# Mutating an antibody Fv against a Streptomyces DUF7848 domain-containing protein

Target (residues written without a prefix): MTRRVFRYVPYVIAQDPTAAPEYTSRCVSGDETDCGAESGARSDPADVEEWQRRHTQDTRHTRYRRTFADYAVLNPVEER

Starting Fv (H: heavy, L: light, each numbered sequentially): VH: EVQLQQSGAELVKAGASVKLSCPASGLSITDHSLHWVKQRPEQGLEWIGRILPQHNFTKFDPKFQGKATITADTSSNTAYLQLSSLTSEDTAVYYCARRATFTTTYWGQGTTLTVSS VL: DIQMTQSSSSFSVSLGDRVTITCKATEDIDDYLAWYQQKPGSAPRLLISGADYLQTGVPSRFSGSGSGKDYTLSITSLQTEDVATYYCQQYENGDWTFGGGTKLEIK

This is the structural model for those sequences.
Amino acid sequence: MTRRVFRYVPYVIAQDPTAAPEYTSRCVSGDETDCGAESGARSDPADVEEWQRRHTQDTRHTRYRRTFADYAVLNPVEER
Amino acid sequence: EVQLQQSGAELVKAGASVKLSCPASGLSITDHSLHWVKQRPEQGLEWIGRILPQHNFTKFDPKFQGKATITADTSSNTAYLQLSSLTSEDTAVYYCARRATFTTTYWGQGTTLTVSS
Amino acid sequence: DIQMTQSSSSFSVSLGDRVTITCKATEDIDDYLAWYQQKPGSAPRLLISGADYLQTGVPSRFSGSGSGKDYTLSITSLQTEDVATYYCQQYENGDWTFGGGTKLEIK
Repeated sequence: MTRRVFRYVPYVIAQDPTAAPEYTSRCVSGDETDCGAESGARSDPADVEEWQRRHTQDTRHTRYRRTFADYAVLNPVEER
Repeated sequence: EVQLQQSGAELVKAGASVKLSCPASGLSITDHSLHWVKQRPEQGLEWIGRILPQHNFTKFDPKFQGKATITADTSSNTAYLQLSSLTSEDTAVYYCARRATFTTTYWGQGTTLTVSS
Repeated sequence: DIQMTQSSSSFSVSLGDRVTITCKATEDIDDYLAWYQQKPGSAPRLLISGADYLQTGVPSRFSGSGSGKDYTLSITSLQTEDVATYYCQQYENGDWTFGGGTKLEIK
């Protein structure tokens, strides 16, 4: 019997070790429209925090929307 | 009162491996990067790599790929540096350093590693 | 990858001098620049972060300036305890790069 069967391949989902996680912050202070200033992507939360403090010192804006992102990779299980 | 209290000096034979520790007190190591830095006698500072324990993310300078492994145990609040296949080039002081808020960085006192033939 | 260059590996200095150490990055590092002091047998001591932010407990005779790719550490009225090696360091993307260091020596 020659049959072509869809082969189930189990995968492990892991964080991509070749890509740093991304942290960003956007100033959302303002009366009618958001300030809109952005930190840009940083790979450590301390660096975003440093940007926020500089921005607050310069503008007295105090409200920020933070975003975190990482990258995932699916690796087929080769053994076991 | 943040402290990075690095483990004591090590004397290890060439070809072996070693695991250096950096227990932290006064802050959690979970949410900011912890770095390892190498300094050979009479030489400058070399960045080895970092770990961000919250995401188990590590990154290394290309010169240390395959030589160094960085891990963290958040339950003991301790970071580790493992060095494999030791040679005389690995004889150095190794520092751990941890980014913190208020644009500051805390440094451990350093661990001296001597690799004997 | 970002490289950091310090223009001099050593300076011969006298007490009371004004000393200026420069550091150049290969890319704009957006003021993510630190200066360290290191004495033999000791860990590096952070003096300045964010290019110009003086750390607590660091004497006011130390100052930092610069932007973009070009940064400067200044020491006014050099004291005996300032004799050390000084390193610049970038930390813009979480990956660190150190300058080669500048050793101050008394004449």

All structures, and all gains and losses in binding, are computed rather than measured.

## Trial 1: H:H55F + L:E92P

H:His55 hydrogen-bonds to the target's Tyr23 and touches Phe68, while L:Glu92 forms a salt bridge with Arg42. The pair of mutations is predicted to stabilize the complex and is carried forward.

H:Phe55 contacts Gln15, Pro21, Tyr23, Phe68 and Asp70, whereas L:Pro92 only grazes Asp47. A nonpolar ring plausibly suits this proline and aromatic patch, though either mutation could be responsible.

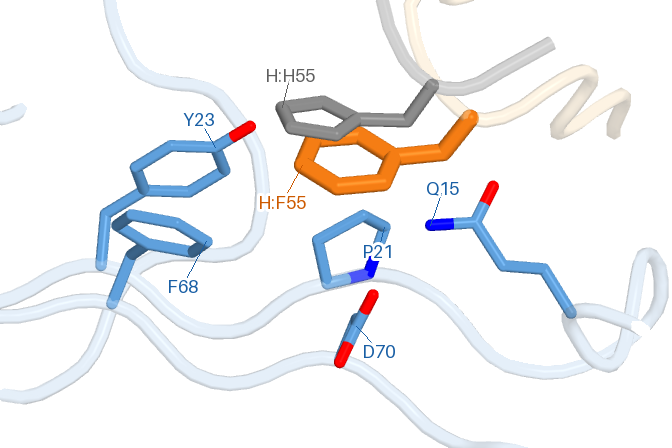
H:H55F near Pro21, Tyr23 and Phe68, with the old side chain gray, the new one orange and target residues blue. Here and below, any dashes link polar atoms that lie close in one sampled model; only those that persist from model to model count as bonds in the text.

## Trial 2: H:F55L + L:Y32N + L:Y53W

H:Phe55 covers that patch and L:Tyr53 brushes Arg53. L:Tyr32 lies against Arg42, Asp47 and Glu50, hydrogen-bonding to the Asp47 backbone. This variant scores far below the best design so far.

It cannot be placed reliably on the target. Losing two well-engaged rings is a possible cause.

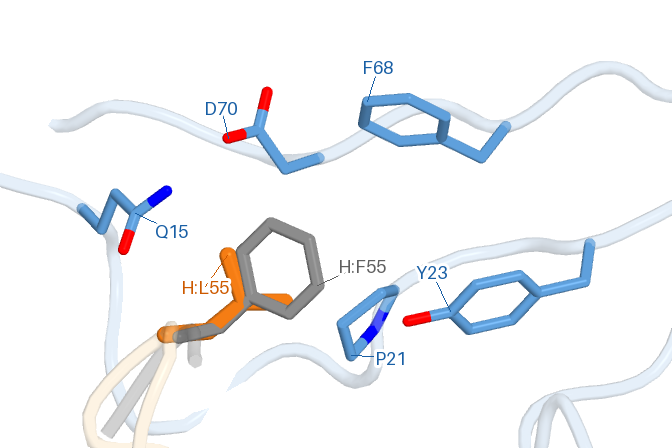
H:F55L laid onto the earlier pose, beside Pro21, Tyr23 and Phe68.

## Trial 3: H:F57V + L:Y91F

H:Phe57 rests on the target's Ala19–Pro21 loop, and L:Tyr91 touches and hydrogen-bonds to Glu50. Predicted binding is greatly reduced.

No dependable binding mode emerges. Valine has less reach and phenylalanine lacks the hydroxyl, so either loss could matter.

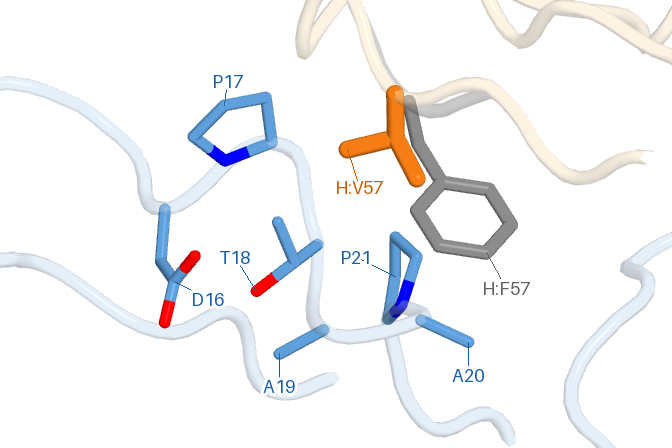
H:F57V laid onto the earlier pose, beside Ala19, Ala20 and Pro21.

## Trial 4: H:F57W + L:N93K + L:G94L

H:Phe57 sits on the same loop, L:Asn93 hydrogen-bonds to Ser43 and Asp47, and L:Gly94 skims Asp44 and Asp47. Together the mutations are expected to hurt.

H:Trp57 adds Gln15 and a hydrogen bond to the Ala19 backbone, and L:Leu94 reaches Ala20 and Ser43. However, L:Lys93 holds no lasting contact, and the lost asparagine bonds may outweigh the added surface.

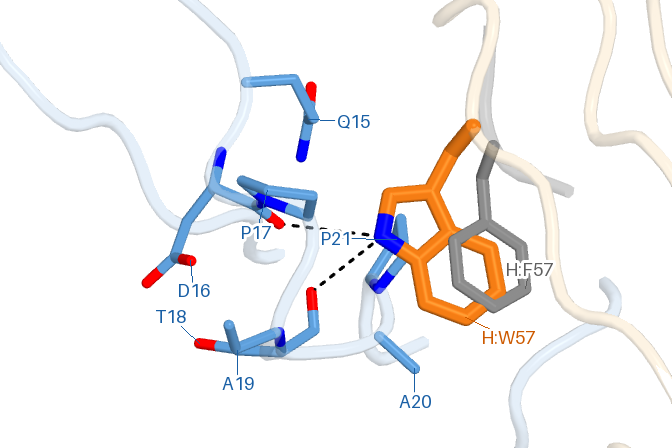
H:F57W beside Gln15, Ala19, Ala20 and Pro21.

## Trial 5: L:Y32N + L:N93L

L:Tyr32 spans Arg42, Asp47 and Glu50, while L:Asn93 bonds to Ser43 and Asp47. The changes are predicted to destabilize the complex severely.

The modelled arrangement is too uncertain to read. Asparagine probably covers less than the ring did, and leucine's side chain cannot hydrogen-bond to Ser43.

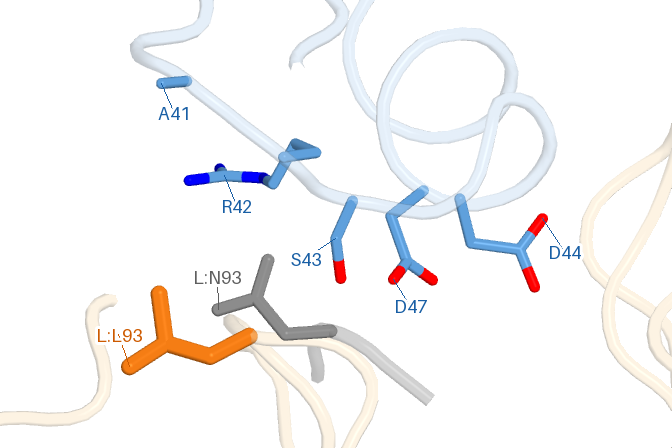
L:N93L near Ser43, Asp44 and Asp47.

## Trial 6: H:H32G + H:T101Y + H:T103F

H:His32 touches Ala46 and hydrogen-bonds to Glu49, H:Thr101 grazes Glu49, and H:Thr103 meets Glu50. Predicted binding is greatly improved, and all three mutations are kept.

H:Tyr101 lies across Pro45, Ala46 and Glu49, H:Phe103 reaches Glu50 and Arg53, and the H:Phe102 backbone gains a hydrogen bond to Glu49. Broad rings probably cover this helix better than threonines. H:Gly32 contributes little contact but may make room, although no mutation is tested alone.

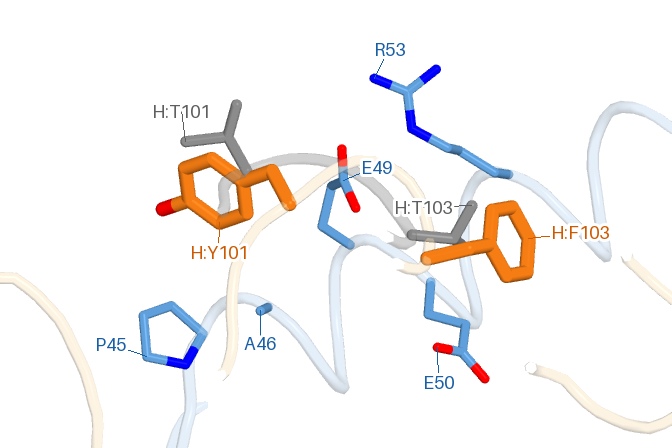
H:T103F and H:T101Y along Pro45, Ala46, Glu49, Glu50 and Arg53.

## Trial 7: H:F55M + L:D30N

H:Phe55 now contacts Gln15, Pro21, Phe68 and Asp70, and L:Asp30 forms a salt bridge with Arg42. The result scores well below the best design so far.

H:Met55 retains only Pro21 and Phe68, and neutral L:Asn30 scarcely meets Arg42. Both the reduced coverage and the lost charge pair could contribute.

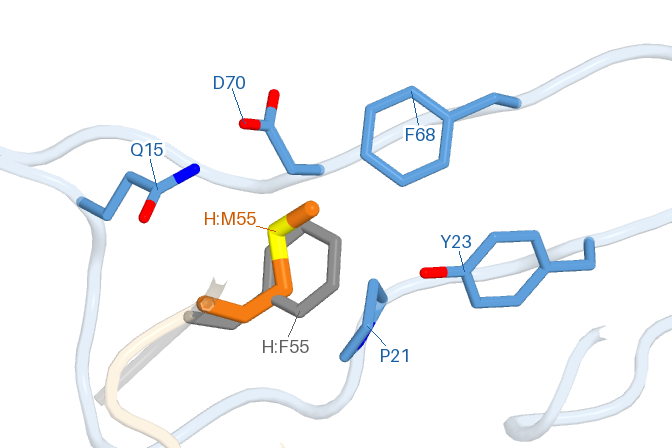
H:F55M near Gln15, Pro21, Phe68 and Asp70.

## Trial 8: H:F57Y + H:F102D

H:Phe57 lies along Thr18–Ala20. H:Phe102 leans against Arg53 and bonds to Glu49 through its backbone. Predicted binding is reduced.

H:Tyr57 keeps the same partners, and H:Asp102 keeps the backbone bond while forming a salt bridge with Arg53. The contacts don't explain the drop, though repulsion from Glu49 and Glu50 is conceivable.

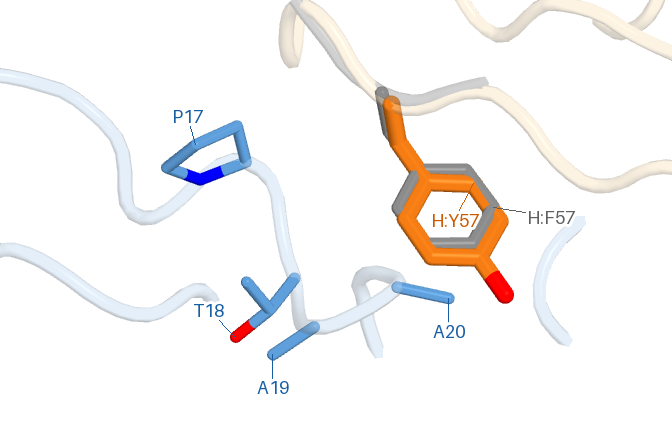
H:F57Y beside Thr18, Ala19 and Ala20.

## Trial 9: H:R50K + H:F103Y

H:Arg50 hydrogen-bonds to Ser43, and H:Phe103 rests against Glu50 and Arg53. These mutations are expected to help, and both join the best design so far.

H:Lys50 and H:Tyr103 keep the same partners, so the contacts give no clear reason. Tyrosine's hydroxyl may be more comfortable among charged neighbours.

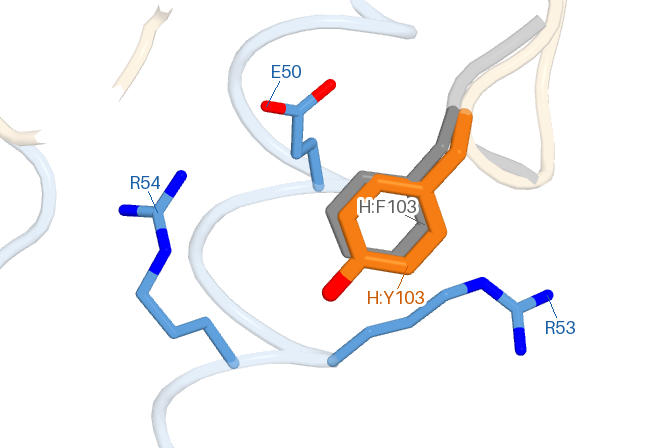
H:F103Y beside Glu50, Arg53 and Arg54.

## Trial 10: H:R99Y + H:Y101D

H:Arg99 forms salt bridges with Asp47 and Glu50 and touches Asp44 and Ala46. H:Tyr101 covers Pro45, Ala46 and Glu49. A large destabilization of the complex is predicted.

H:Tyr99 keeps Asp44 and hydrogen-bonds to Asp47 but cannot form salt bridges, while H:Asp101 hardly reaches Ala46. Backbone bonds from H:Ser33 and H:Phe102 also disappear. Removing positive charge and adding negative charge probably suits this acidic surface poorly.

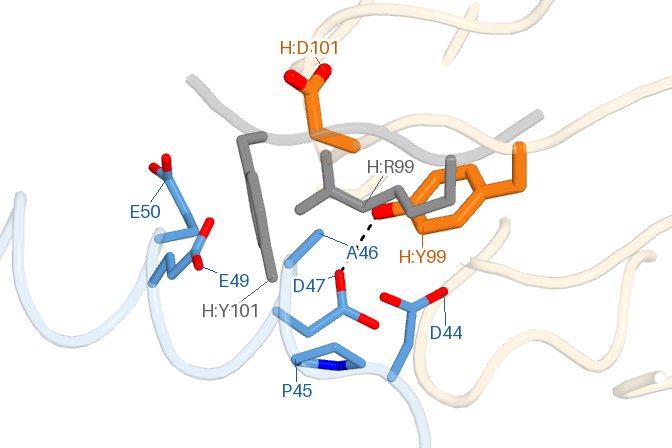
H:R99Y and H:Y101D near Asp44, Ala46, Asp47, Glu49 and Glu50.

## Trial 11: H:F55Y + H:R99Y

H:Phe55 touches Pro21, Phe68 and Asp70, and H:Arg99 pairs with Asp47 and Glu50. Predicted binding falls sharply.

The model finds no trustworthy placement. Losing the arginine is a suspect shared with trial 10, so the effect of H:Tyr55 remains unclear.

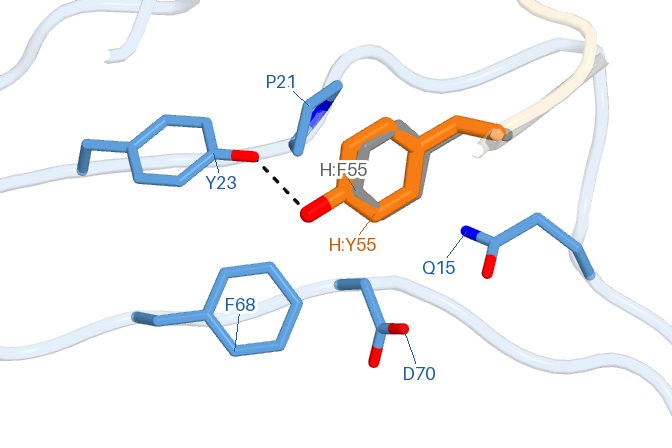
H:F55Y near Pro21, Phe68 and Asp70.

## Trial 12: H:L52D + L:P92Q

H:Leu52 contacts Pro21 and Ser43, and the L:Pro92 backbone hydrogen-bonds to Arg42. This pair is expected to hurt considerably.

How the variant sits is unresolved. A charge against Pro21 may be costly, and removing proline may loosen the light-chain loop.

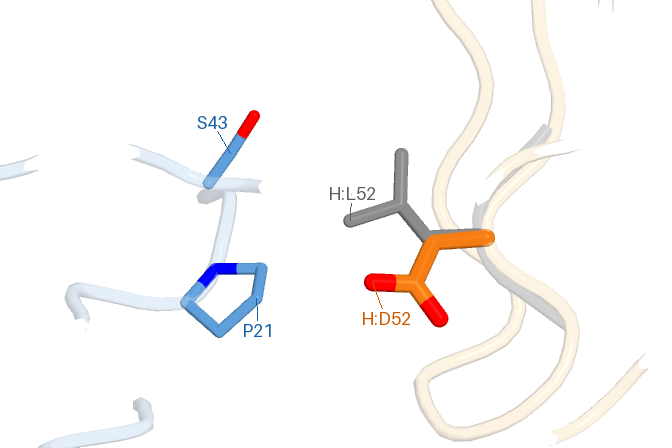
H:L52D laid onto the earlier pose, beside Pro21 and Ser43.

## Trial 13: H:S33R + L:D31Y

H:Ser33 hydrogen-bonds to Asp44 through both side chain and backbone, and L:Asp31 touches Arg54. The variant scores below the best design so far.

H:Arg33 still touches Asp44 but bonds instead to Tyr23 and the Ser43 backbone, while H:Lys50 loses its Ser43 bond. L:Tyr31 stays against Arg54. Despite new light-chain contacts with Arg53, the long arginine may disrupt a network that serine fits neatly.

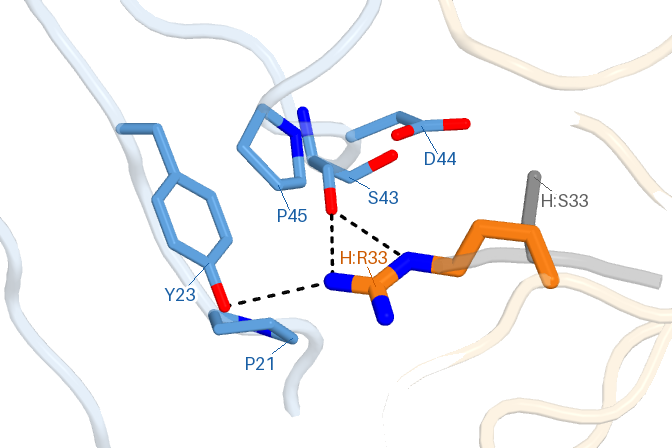
H:S33R near Tyr23, Ser43 and Asp44.

## Trial 14: H:S33Y + H:L52R + L:Y32W

H:Ser33 bonds to Asp44, H:Leu52 meets Pro21 and Ser43, and L:Tyr32 spans Arg42, Asp47 and Glu50. Predicted binding is much reduced.

No credible complex is obtained. Every replacement is larger, so crowding is plausible, but it cannot be pinned on one position.

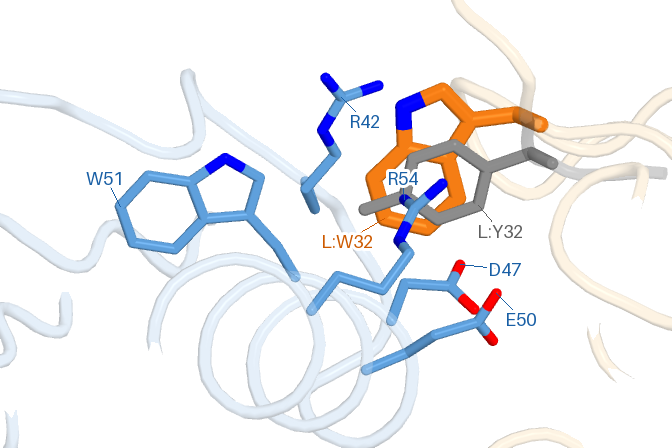
L:Y32W near Arg42, Asp47 and Glu50.

## Trial 15: H:Y101L + L:Y32E

H:Tyr101 covers Pro45, Ala46 and Glu49, while L:Tyr32 contacts Arg42, Asp47 and Glu50. Replacing both is predicted to destabilize the complex markedly.

H:Leu101 loses Pro45. L:Glu32 forms a salt bridge with Arg42 but gives up Asp47 and Glu50, which may repel it. The new charge pair apparently cannot replace the rings' coverage.

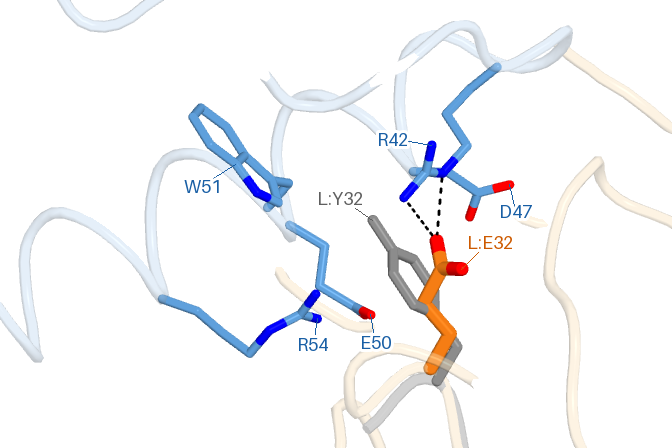
L:Y32E near Arg42, Asp47 and Glu50.

## The resulting design

The best design overall comes from trial 9 and carries H:H32G + H:R50K + H:H55F + H:T101Y + H:T103Y + L:E92P. It scores far above the starting Fv, with a confidently predicted interface.

Final sequence: VH: EVQLQQSGAELVKAGASVKLSCPASGLSITDGSLHWVKQRPEQGLEWIGKILPQFNFTKFDPKFQGKATITADTSSNTAYLQLSSLTSEDTAVYYCARRAYFYTTYWGQGTTLTVSS VL: DIQMTQSSSSFSVSLGDRVTITCKATEDIDDYLAWYQQKPGSAPRLLISGADYLQTGVPSRFSGSGSGKDYTLSITSLQTEDVATYYCQQYPNGDWTFGGGTKLEIK

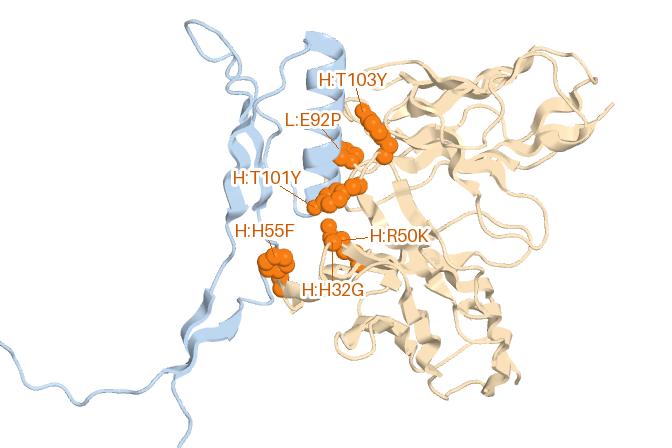
The whole final complex, with the target pale blue, the binder pale orange and side chains that differ from the start as orange spheres.

## What this target wants

Since mutations were always combined, these preferences are inferences. Along the target's Pro45–Arg54 helix, the predictions favor aromatic coverage from H:Tyr101, H:Phe102, H:Tyr103 and L:Tyr32. They also favor positively charged H:Arg99 facing Asp47 and Glu50, and L:Tyr91 hydrogen-bonding to Glu50.

In the adjoining loop, they favor small, polar H:Ser33 at Asp44 and hydrogen bonding to Ser43 from H:Lys50 and, in earlier models, L:Asn93. L:Pro92 offers its backbone to Arg42. Around Thr18–Pro21 and Phe68, nonpolar H:Leu52, H:Phe55 and H:Phe57 are preferred.

The predictions argue against trading these rings for smaller or acidic side chains, removing H:Arg99, charging H:52 or enlarging H:33. A new salt bridge is not enough to justify giving up a well-placed ring.